User: How can a small helical binder grip a surface that mixes acidic and basic side chains with exposed hydrophobic ones? The target is a hemerythrin-like domain-containing protein from Betaproteobacteria, and the minibinder has 82 residues.

Target: MAASSGTKARPARAPAPPVPPFEALDRTHARVIEVLGQFDRLLAHIDENGADEVARGSAAEILEFFNGHARQHHSDEERFVFPQLLAKGDAELVQSIKRLQQDHGWLEEDWLELAPQIEAIAEGYNWYDLVMLRHALPVFTALYYEHIGLEESLVYPAARRHHASLEEGAKSRG

Starting binder: YHRRVVRRLERRLERFVEDYRRYRDETGDTAVALALARDTFRRFFRAAKAVDPEFARYVFGRFVERLPPELKRHFEEVMRRV

The predicted pose of the binder on its target:
Amino acid sequence: MAASSGTKARPARAPAPPVPPFEALDRTHARVIEVLGQFDRLLAHIDENGADEVARGSAAEILEFFNGHARQHHSDEERFVFPQLLAKGDAELVQSIKRLQQDHGWLEEDWLELAPQIEAIAEGYNWYDLVMLRHALPVFTALYYEHIGLEESLVYPAARRHHASLEEGAKSRG
Amino acid sequence: YHRRVVRRLERRLERFVEDYRRYRDETGDTAVALALARDTFRRFFRAAKAVDPEFARYVFGRFVERLPPELKRHFEEVMRRV
Repeated sequence: MAASSGTKARPARAPAPPVPPFEALDRTHARVIEVLGQFDRLLAHIDENGADEVARGSAAEILEFFNGHARQHHSDEERFVFPQLLAKGDAELVQSIKRLQQDHGWLEEDWLELAPQIEAIAEGYNWYDLVMLRHALPVFTALYYEHIGLEESLVYPAARRHHASLEEGAKSRG
Repeated sequence: YHRRVVRRLERRLERFVEDYRRYRDETGDTAVALALARDTFRRFFRAAKAVDPEFARYVFGRFVERLPPELKRHFEEVMRRV
């Protein structure tokens, strides 16, 4: 019931939930797609040229992105996007968000297995395992694409509508 | 087959079953738990099959043979259709 403003006792107004940084979230999705492509090209480059200085630089960039920006992105979703929808969403939306939370765990586990291999390439060591990387990267990529697809097709639009609705209610009261 | 890759996939598949049981037990909704598990298994199997279909059928098939009946039938269906 949205009309609780009719109650006789009115406590101090609760702070509005923070608006998710939707533009930054969208930009990070574009960056994930770019860096996944870079990862694939890195493996092809090593096949053709060995783990030369170009490969080392590319690996360092990939490592930095997934260790930092990608983790922060998932944290931002869990802090600013999911909670309001879990509290207020219908059953289908809540189910989709639970799947996305599981995906964050799966993507982190995949990255934790990939990261030492990429770090070895970036540092110029020779103990990385290309067979493992070639098998694991397409699965990691497919999970990321499907994850982003669900976020952009269902969850982000719902979050935008939810926060637009909160803003309309605040203007009416205020 | 590469032993490290096989072990990685087997650990992943075991966690699908654990996630199914956890969701079912926490929510009491077996139908939704099955739908989530079936979808996750389909996504992983399809991706693995695209890389190496013979290997994917080997590892995923061995795993499915050990599943309880409530999951085995569903995952066998996924493997047949993908």

Model: It has to cover nonpolar surface while finding partners for the charges it takes out of water. Every structure and outcome here is computed, and none is measured. Each trial is compared with the parent, the best design so far. Residues numbered above 82 are the target's, and all the others named are the binder's.

User: The first trial pairs R12E with D39A. Binder Arg12 lies against target Trp106 and forms a salt bridge with Asp110, while Asp39 pairs with target Arg99. Say what these swaps do to the interaction.

Model: They are predicted to loosen it greatly, so the parent stays. The variant cannot be placed reliably, leaving its contacts unknown. Removing both salt bridges and putting a carboxylate near Asp110 plausibly hurts, but the swaps' effects cannot be separated.

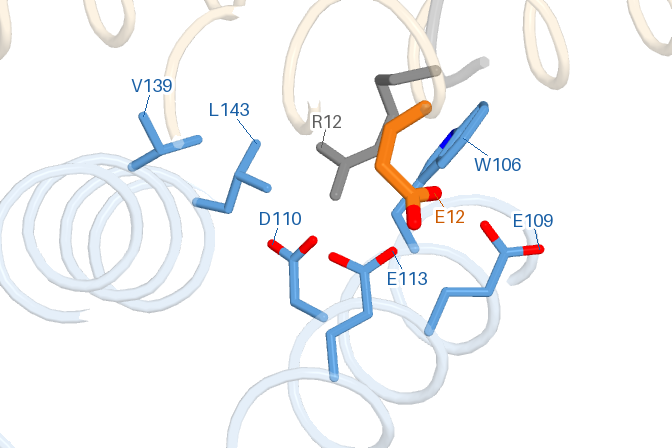
R12E laid onto the parent's pose near target Trp106 and Asp110, with the old side chain gray, the new one orange and target residues blue. Only one of the repeated predictions is pictured each time, with dashes for its possible hydrogen bonds; only those that persist from model to model count as bonds in the text.

User: Arg8, on the binder's first helix, bridges to target Asp110 and Glu113 and touches Ala136. Is binding better after R8F, or not?

Model: Not better; it is predicted to be about the same. Phe8 rests against those residues and Met132, so nonpolar contact may make up for the lost charge pairing.

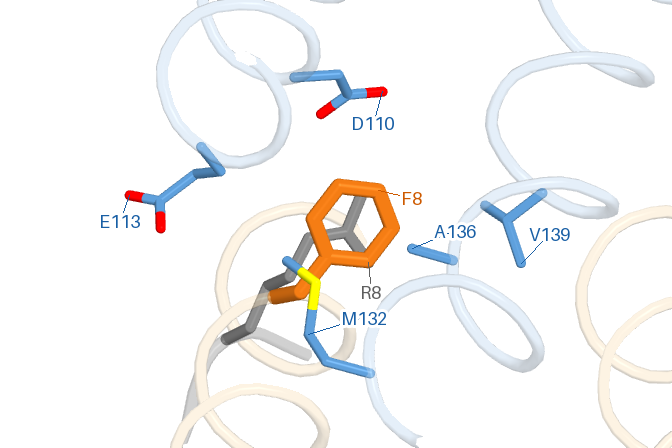
R8F among target Asp110, Glu113, Met132 and Ala136.

User: His2, in a binder loop, hydrogen-bonds to target Asp129 and touches Val131. Does H2D together with R8F make this a better binder?

Model: No, it is modelled as essentially no different. Asp2 still touches Val131, and Phe8 sits as before. The like charges of Asp2 and Asp129 seem tolerated, perhaps because the chain end is mobile.

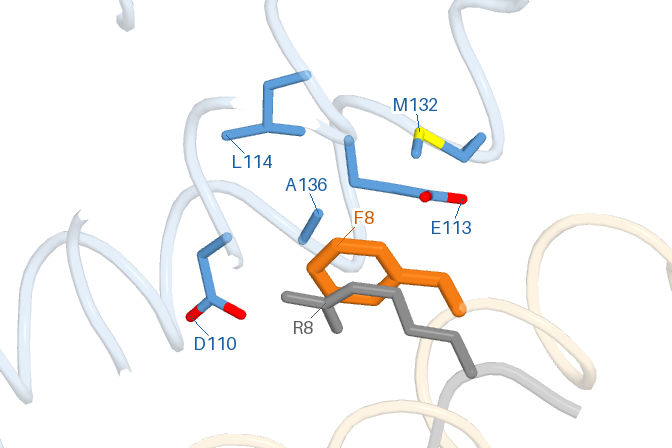
R8F near target Asp110, Glu113, Leu114 and Met132.

User: Binder Arg15 leans on target Trp106 and pairs with Glu109; Phe44, on the second helix, touches Trp106 and Leu143. What would you anticipate from R15P with F44Y?

Model: Essentially no change in predicted binding. Pro15 only grazes Trp106, while Tyr44 keeps the old ring's contacts, reaches Val139 and hydrogen-bonds to Asp110. Those gains may offset the lost salt bridge and proline's usual cost in a helix.

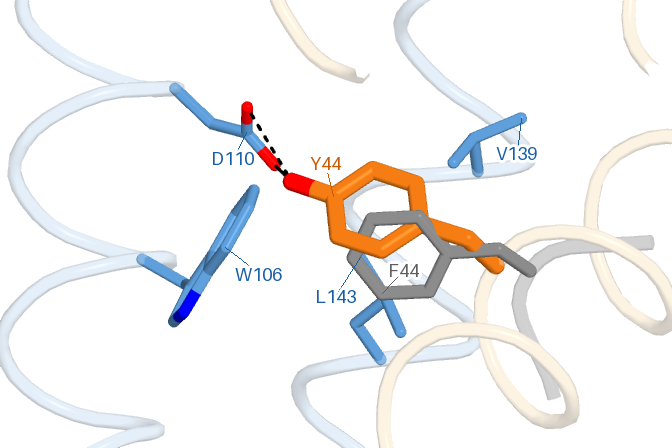
F44Y beside target Trp106, Asp110, Val139 and Leu143.

User: His2 bonds to target Asp129, and binder Arg4 just brushes Gln117 and Asp129. Where does the variant with H2S and R4G land relative to the parent?

Model: On par in the predictions. Ser2 hardly reaches Asp129 and Gly4 has no lasting contact, suggesting that neither original side chain contributes much. The starting design is still the parent.

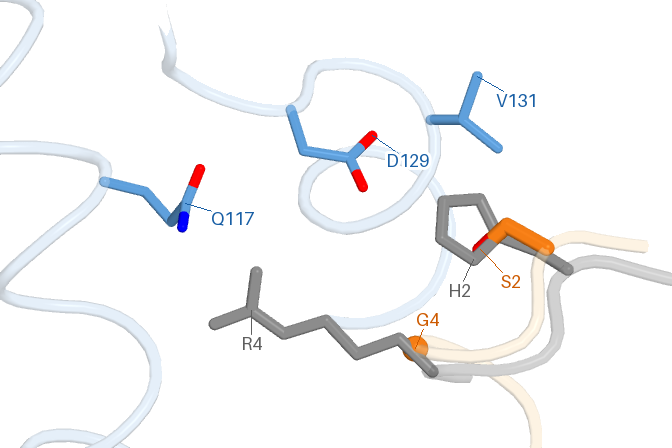
H2S and R4G near target Gln117, Asp129 and Val131.

User: Phe16, on the binder's first helix, rests on target Trp106. How does F16I, combined with R4G, change affinity?

Model: It probably raises it, going by the predictions, and both swaps enter the parent. Ile16 still meets Trp106, Gly4 stays clear of the target, and binder Arg42 gains a salt bridge to Glu146. Isoleucine may fit the indole ring better, although it is never tested alone.

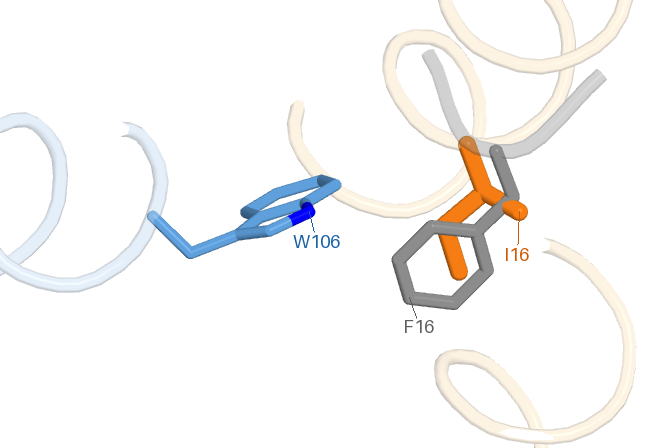
F16I against target Trp106.

User: Binder Arg8 pairs with Asp110 and Glu113, and Leu36, on the second helix, lies along target Arg99. Say what R8A with L36I does to the interaction.

Model: It loosens the modelled interaction, and neither swap is kept. Ala8 makes no stable contact, and Ile36 only skims Gln95, Lys98 and Gln102. Unlike phenylalanine, alanine offers little in exchange for the salt bridges, though the branched isoleucine may also cost something.

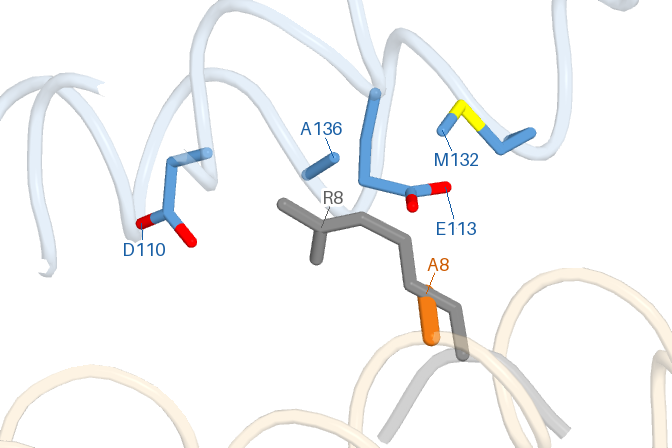
R8A facing target Asp110, Glu113, Met132 and Ala136.

User: On the binder's second helix, Val32 touches target Gln95 and Ala35 scarcely reaches it. Is binding better after V32H and A35S?

Model: Not better; the prediction is about unchanged. His32 takes over the Gln95 contact and Ser35 lightly brushes Arg99. These positions probably lie at the rim, where polar groups can stay hydrated.

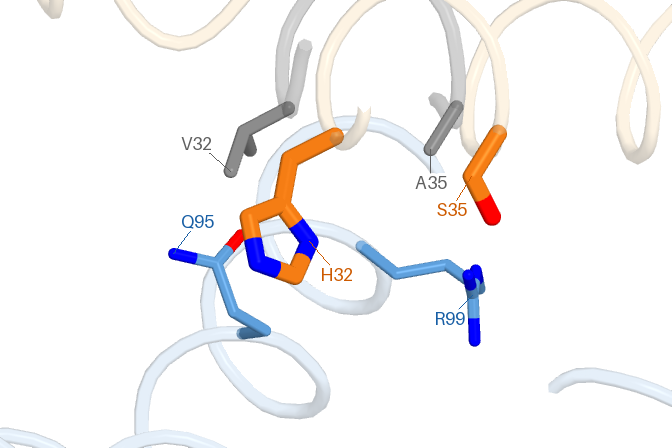
V32H and A35S near target Gln95 and Arg99.

User: Arg43, on that same helix, bridges to target Asp103 and Glu146 while sitting close to the positive Arg99. Does R43Y make this a better binder?

Model: No, it is predicted to be a far worse one. Tyr43 lies against Leu143 and Glu146, but the salt bridges are gone, along with Arg42's bridge and Ile16's contact with Trp106. In this parent, the ring apparently cannot repay those losses.

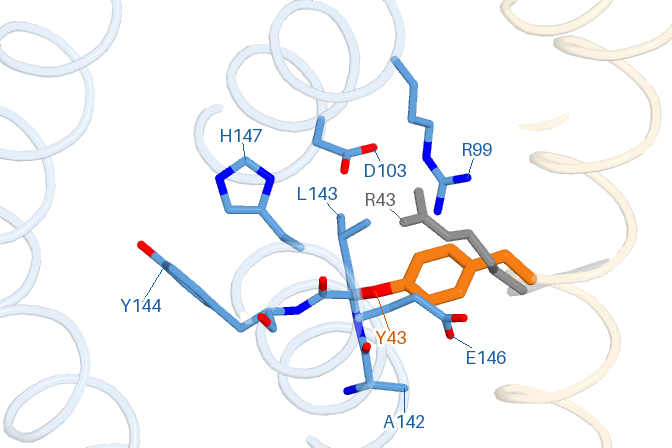
R43Y among target Arg99, Asp103, Leu143 and Glu146.

User: Binder Val32 touches Gln95, and Asp39 pairs with target Arg99. If you tried V32H with D39E, what would you anticipate?

Model: A decline in predicted binding. His32 hydrogen-bonds to Gln95 and Glu39 keeps the salt bridge, but Leu36 leaves Arg99 and the first helix loses contacts too. Since V32H is tolerated alongside A35S, the longer acid may be shifting the fit, though this trial does not isolate it.

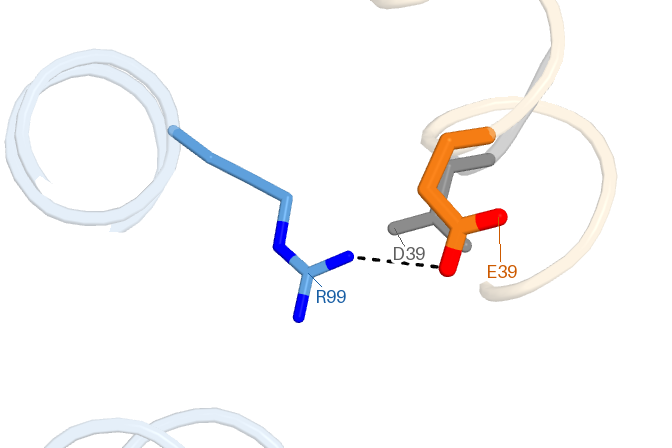
D39E beside target Arg99.

User: Return to binder Arg43, the partner of Asp103 and Glu146. Where does R43E land relative to the parent?

Model: Far below it in the computed ranking. Glu43 sits against the like-charged Glu146, and Arg42 loses its bridge to that residue. The likely cause is attraction turned into repulsion.

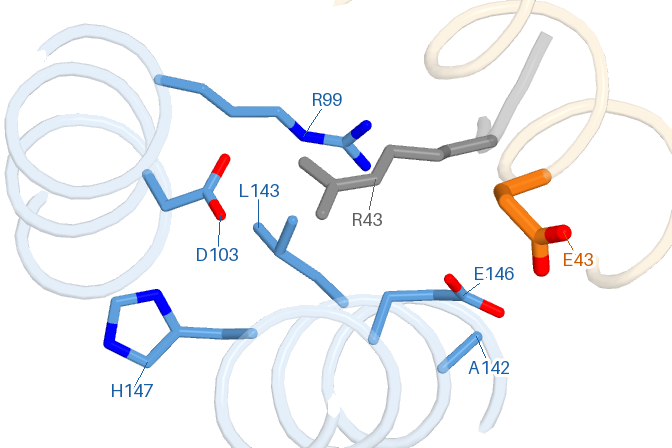
R43E near target Arg99, Asp103 and Glu146.

User: Arg8 still bridges to Asp110 and Glu113, and Phe55, on the binder's third helix, touches target His135. How does R8F with F55V change affinity?

Model: It is expected to raise it greatly, and this variant becomes the parent. Phe8 settles against Met132, Ala136 and Val139, while Val55 has no consistent target contact. Binder Asp19 gains a hydrogen bond to Trp106 as Phe44 leaves that ring. R8F alone is neutral in the starting design, so the gain may depend on F55V or the swaps already carried. Perhaps the smaller valine lets the helices reseat.

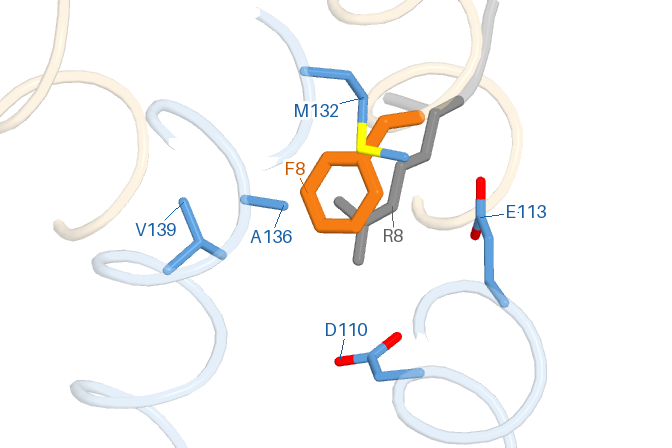
R8F with target Met132, Ala136 and Val139.

User: Binder His2 touches Val131 and hydrogen-bonds to Asp129. Say what H2N does to the interaction.

Model: Nothing notable; the predicted interaction holds, and the parent stays. Asn2 keeps the hydrogen bond and the Val131 contact, its amide presumably standing in for histidine's polar ring.

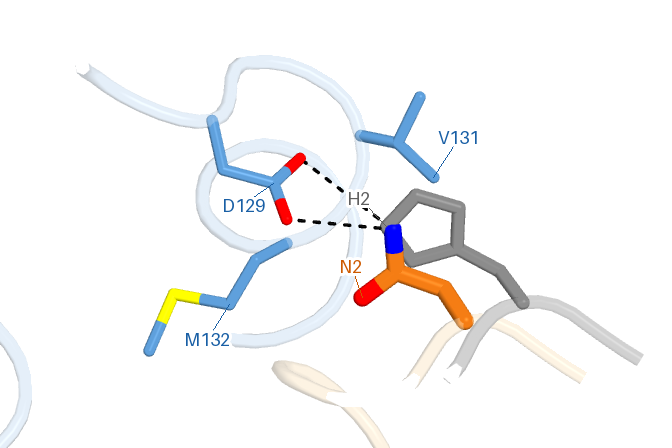
H2N near target Asp129, Val131 and Met132.

User: Thr40, on the binder's second helix, sits against target Trp106. Is binding better after T40G, or not?

Model: Better, yes, by a large predicted margin, and the swap is carried forward. Gly40 itself hardly meets Trp106, but Leu36 gains contact with Lys98 and Phe8 with Asp110. Removing a branched side chain may let the helix approach the bulky tryptophan more comfortably, though the contacts alone do not explain so large a gain.

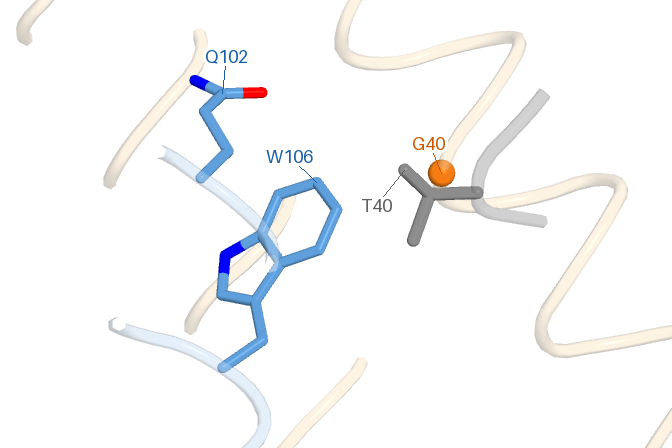
T40G beside target Gln102 and Trp106.

User: Binder Phe8 now touches Asp110, Glu113, Leu114, Met132, Ala136 and Val139, while Ala48, on the second helix, grazes Val139. Does F8K with A48I make this a better binder?

Model: No, a worse one by prediction. Lys8 forms salt bridges with both acids and Ile48 rests on Val139, but position 8 gives up Met132 and Val139. In this parent the ring's coverage may be worth more than charge pairing, or the larger Ile48 may crowd the interface.

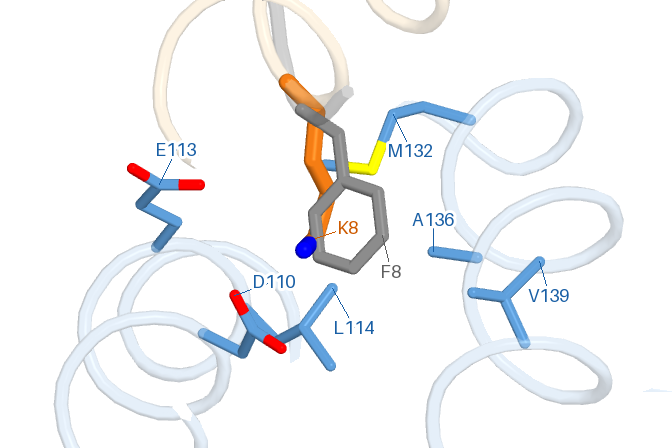
F8K among target Asp110, Glu113, Leu114, Met132 and Val139.

User: Binder Leu36 touches Lys98, Arg99 and Gln102, and Arg43 still bridges to Asp103 and Glu146. What would you anticipate from L36T with R43F?

Model: Essentially no change in modelled binding, so neither is kept. Thr36 hydrogen-bonds to Gln95 and touches Arg99 and Gln102, while Phe43 lies against Arg99 and Glu146. Arginine is therefore replaceable in some settings. Its loss may be balanced here by the new contacts, relief of repulsion from Arg99, or the altered parent.

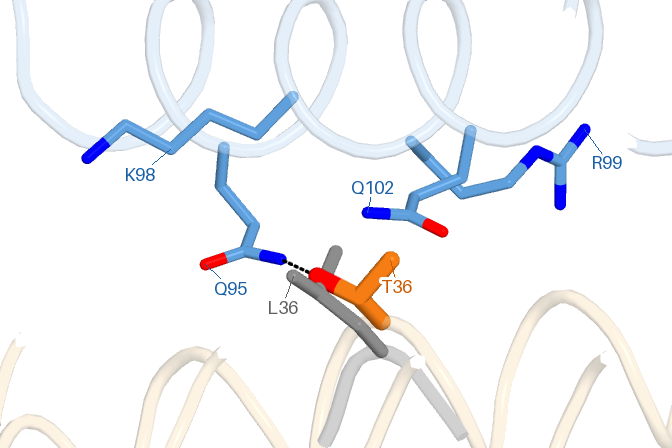
L36T near target Gln95, Lys98, Arg99 and Gln102.

User: Binder His2 now touches Val131 and Met132 as well as bonding to Asp129. Where does H2D alone land relative to the parent?

Model: On par, as computed, and His2 stays. Asp2 keeps Val131 but trades the hydrogen bond for a like charge near Asp129, again suggesting a forgiving position.

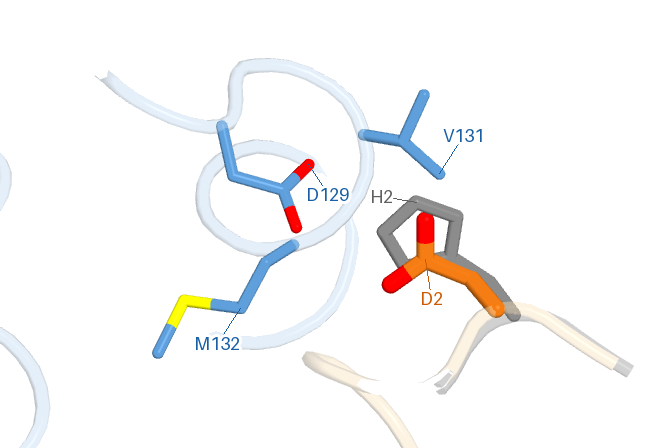
H2D beside target Asp129, Val131 and Met132.

User: Which design ranks best overall?

Model: The one carrying R4G, R8F, F16I, T40G and F55V. It is predicted to bind far better than the starting design, with a confidently modelled interface.

Its sequence: YHRGVVRFLERRLERIVEDYRRYRDETGDTAVALALARDGFRRFFRAAKAVDPEVARYVFGRFVERLPPELKRHFEEVMRRV

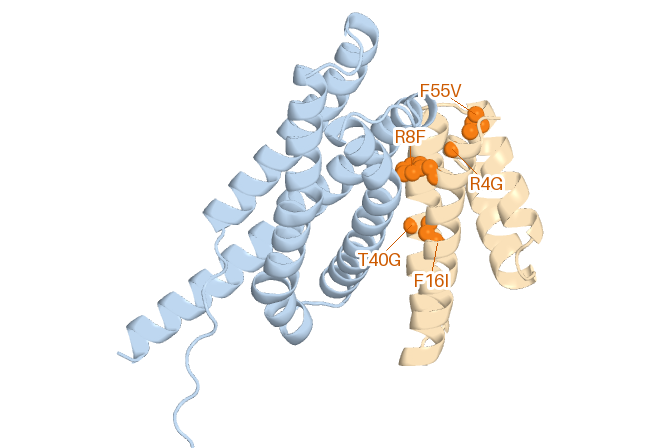
The whole final complex, with the target pale blue, the binder pale orange and side chains that differ from the start as orange spheres.

User: What does this target want from a binder?

Model: The predictions favor nonpolar coverage flanked by matched charges. On the binder's first helix, that means Phe8 over target Met132, Ala136 and Val139, accompanied by the smaller Val55 on the third. Around target Trp106 they favor hydrophobic Ile16, a hydrogen-bond acceptor at Asp19 and glycine at position 40, the only gain traced to a single swap. Binder Leu36, Phe44, Ala47 and Val51 extend the packing.

For charge, the favored design pairs binder Arg12 with Asp110, Asp39 with Arg99, Arg43 with Asp103 and Glu146, and Arg46 with Glu146. Binder positions 2, 4, 32 and 35 appear more tolerant.

The predictions argue against an acid at position 43, and an aromatic there holds up only as phenylalanine alongside L36T in the later parent. With less certainty, because those swaps come in pairs, they also disfavor an acid at position 12, removing or lengthening the acid at 39, and alanine or lysine at 8.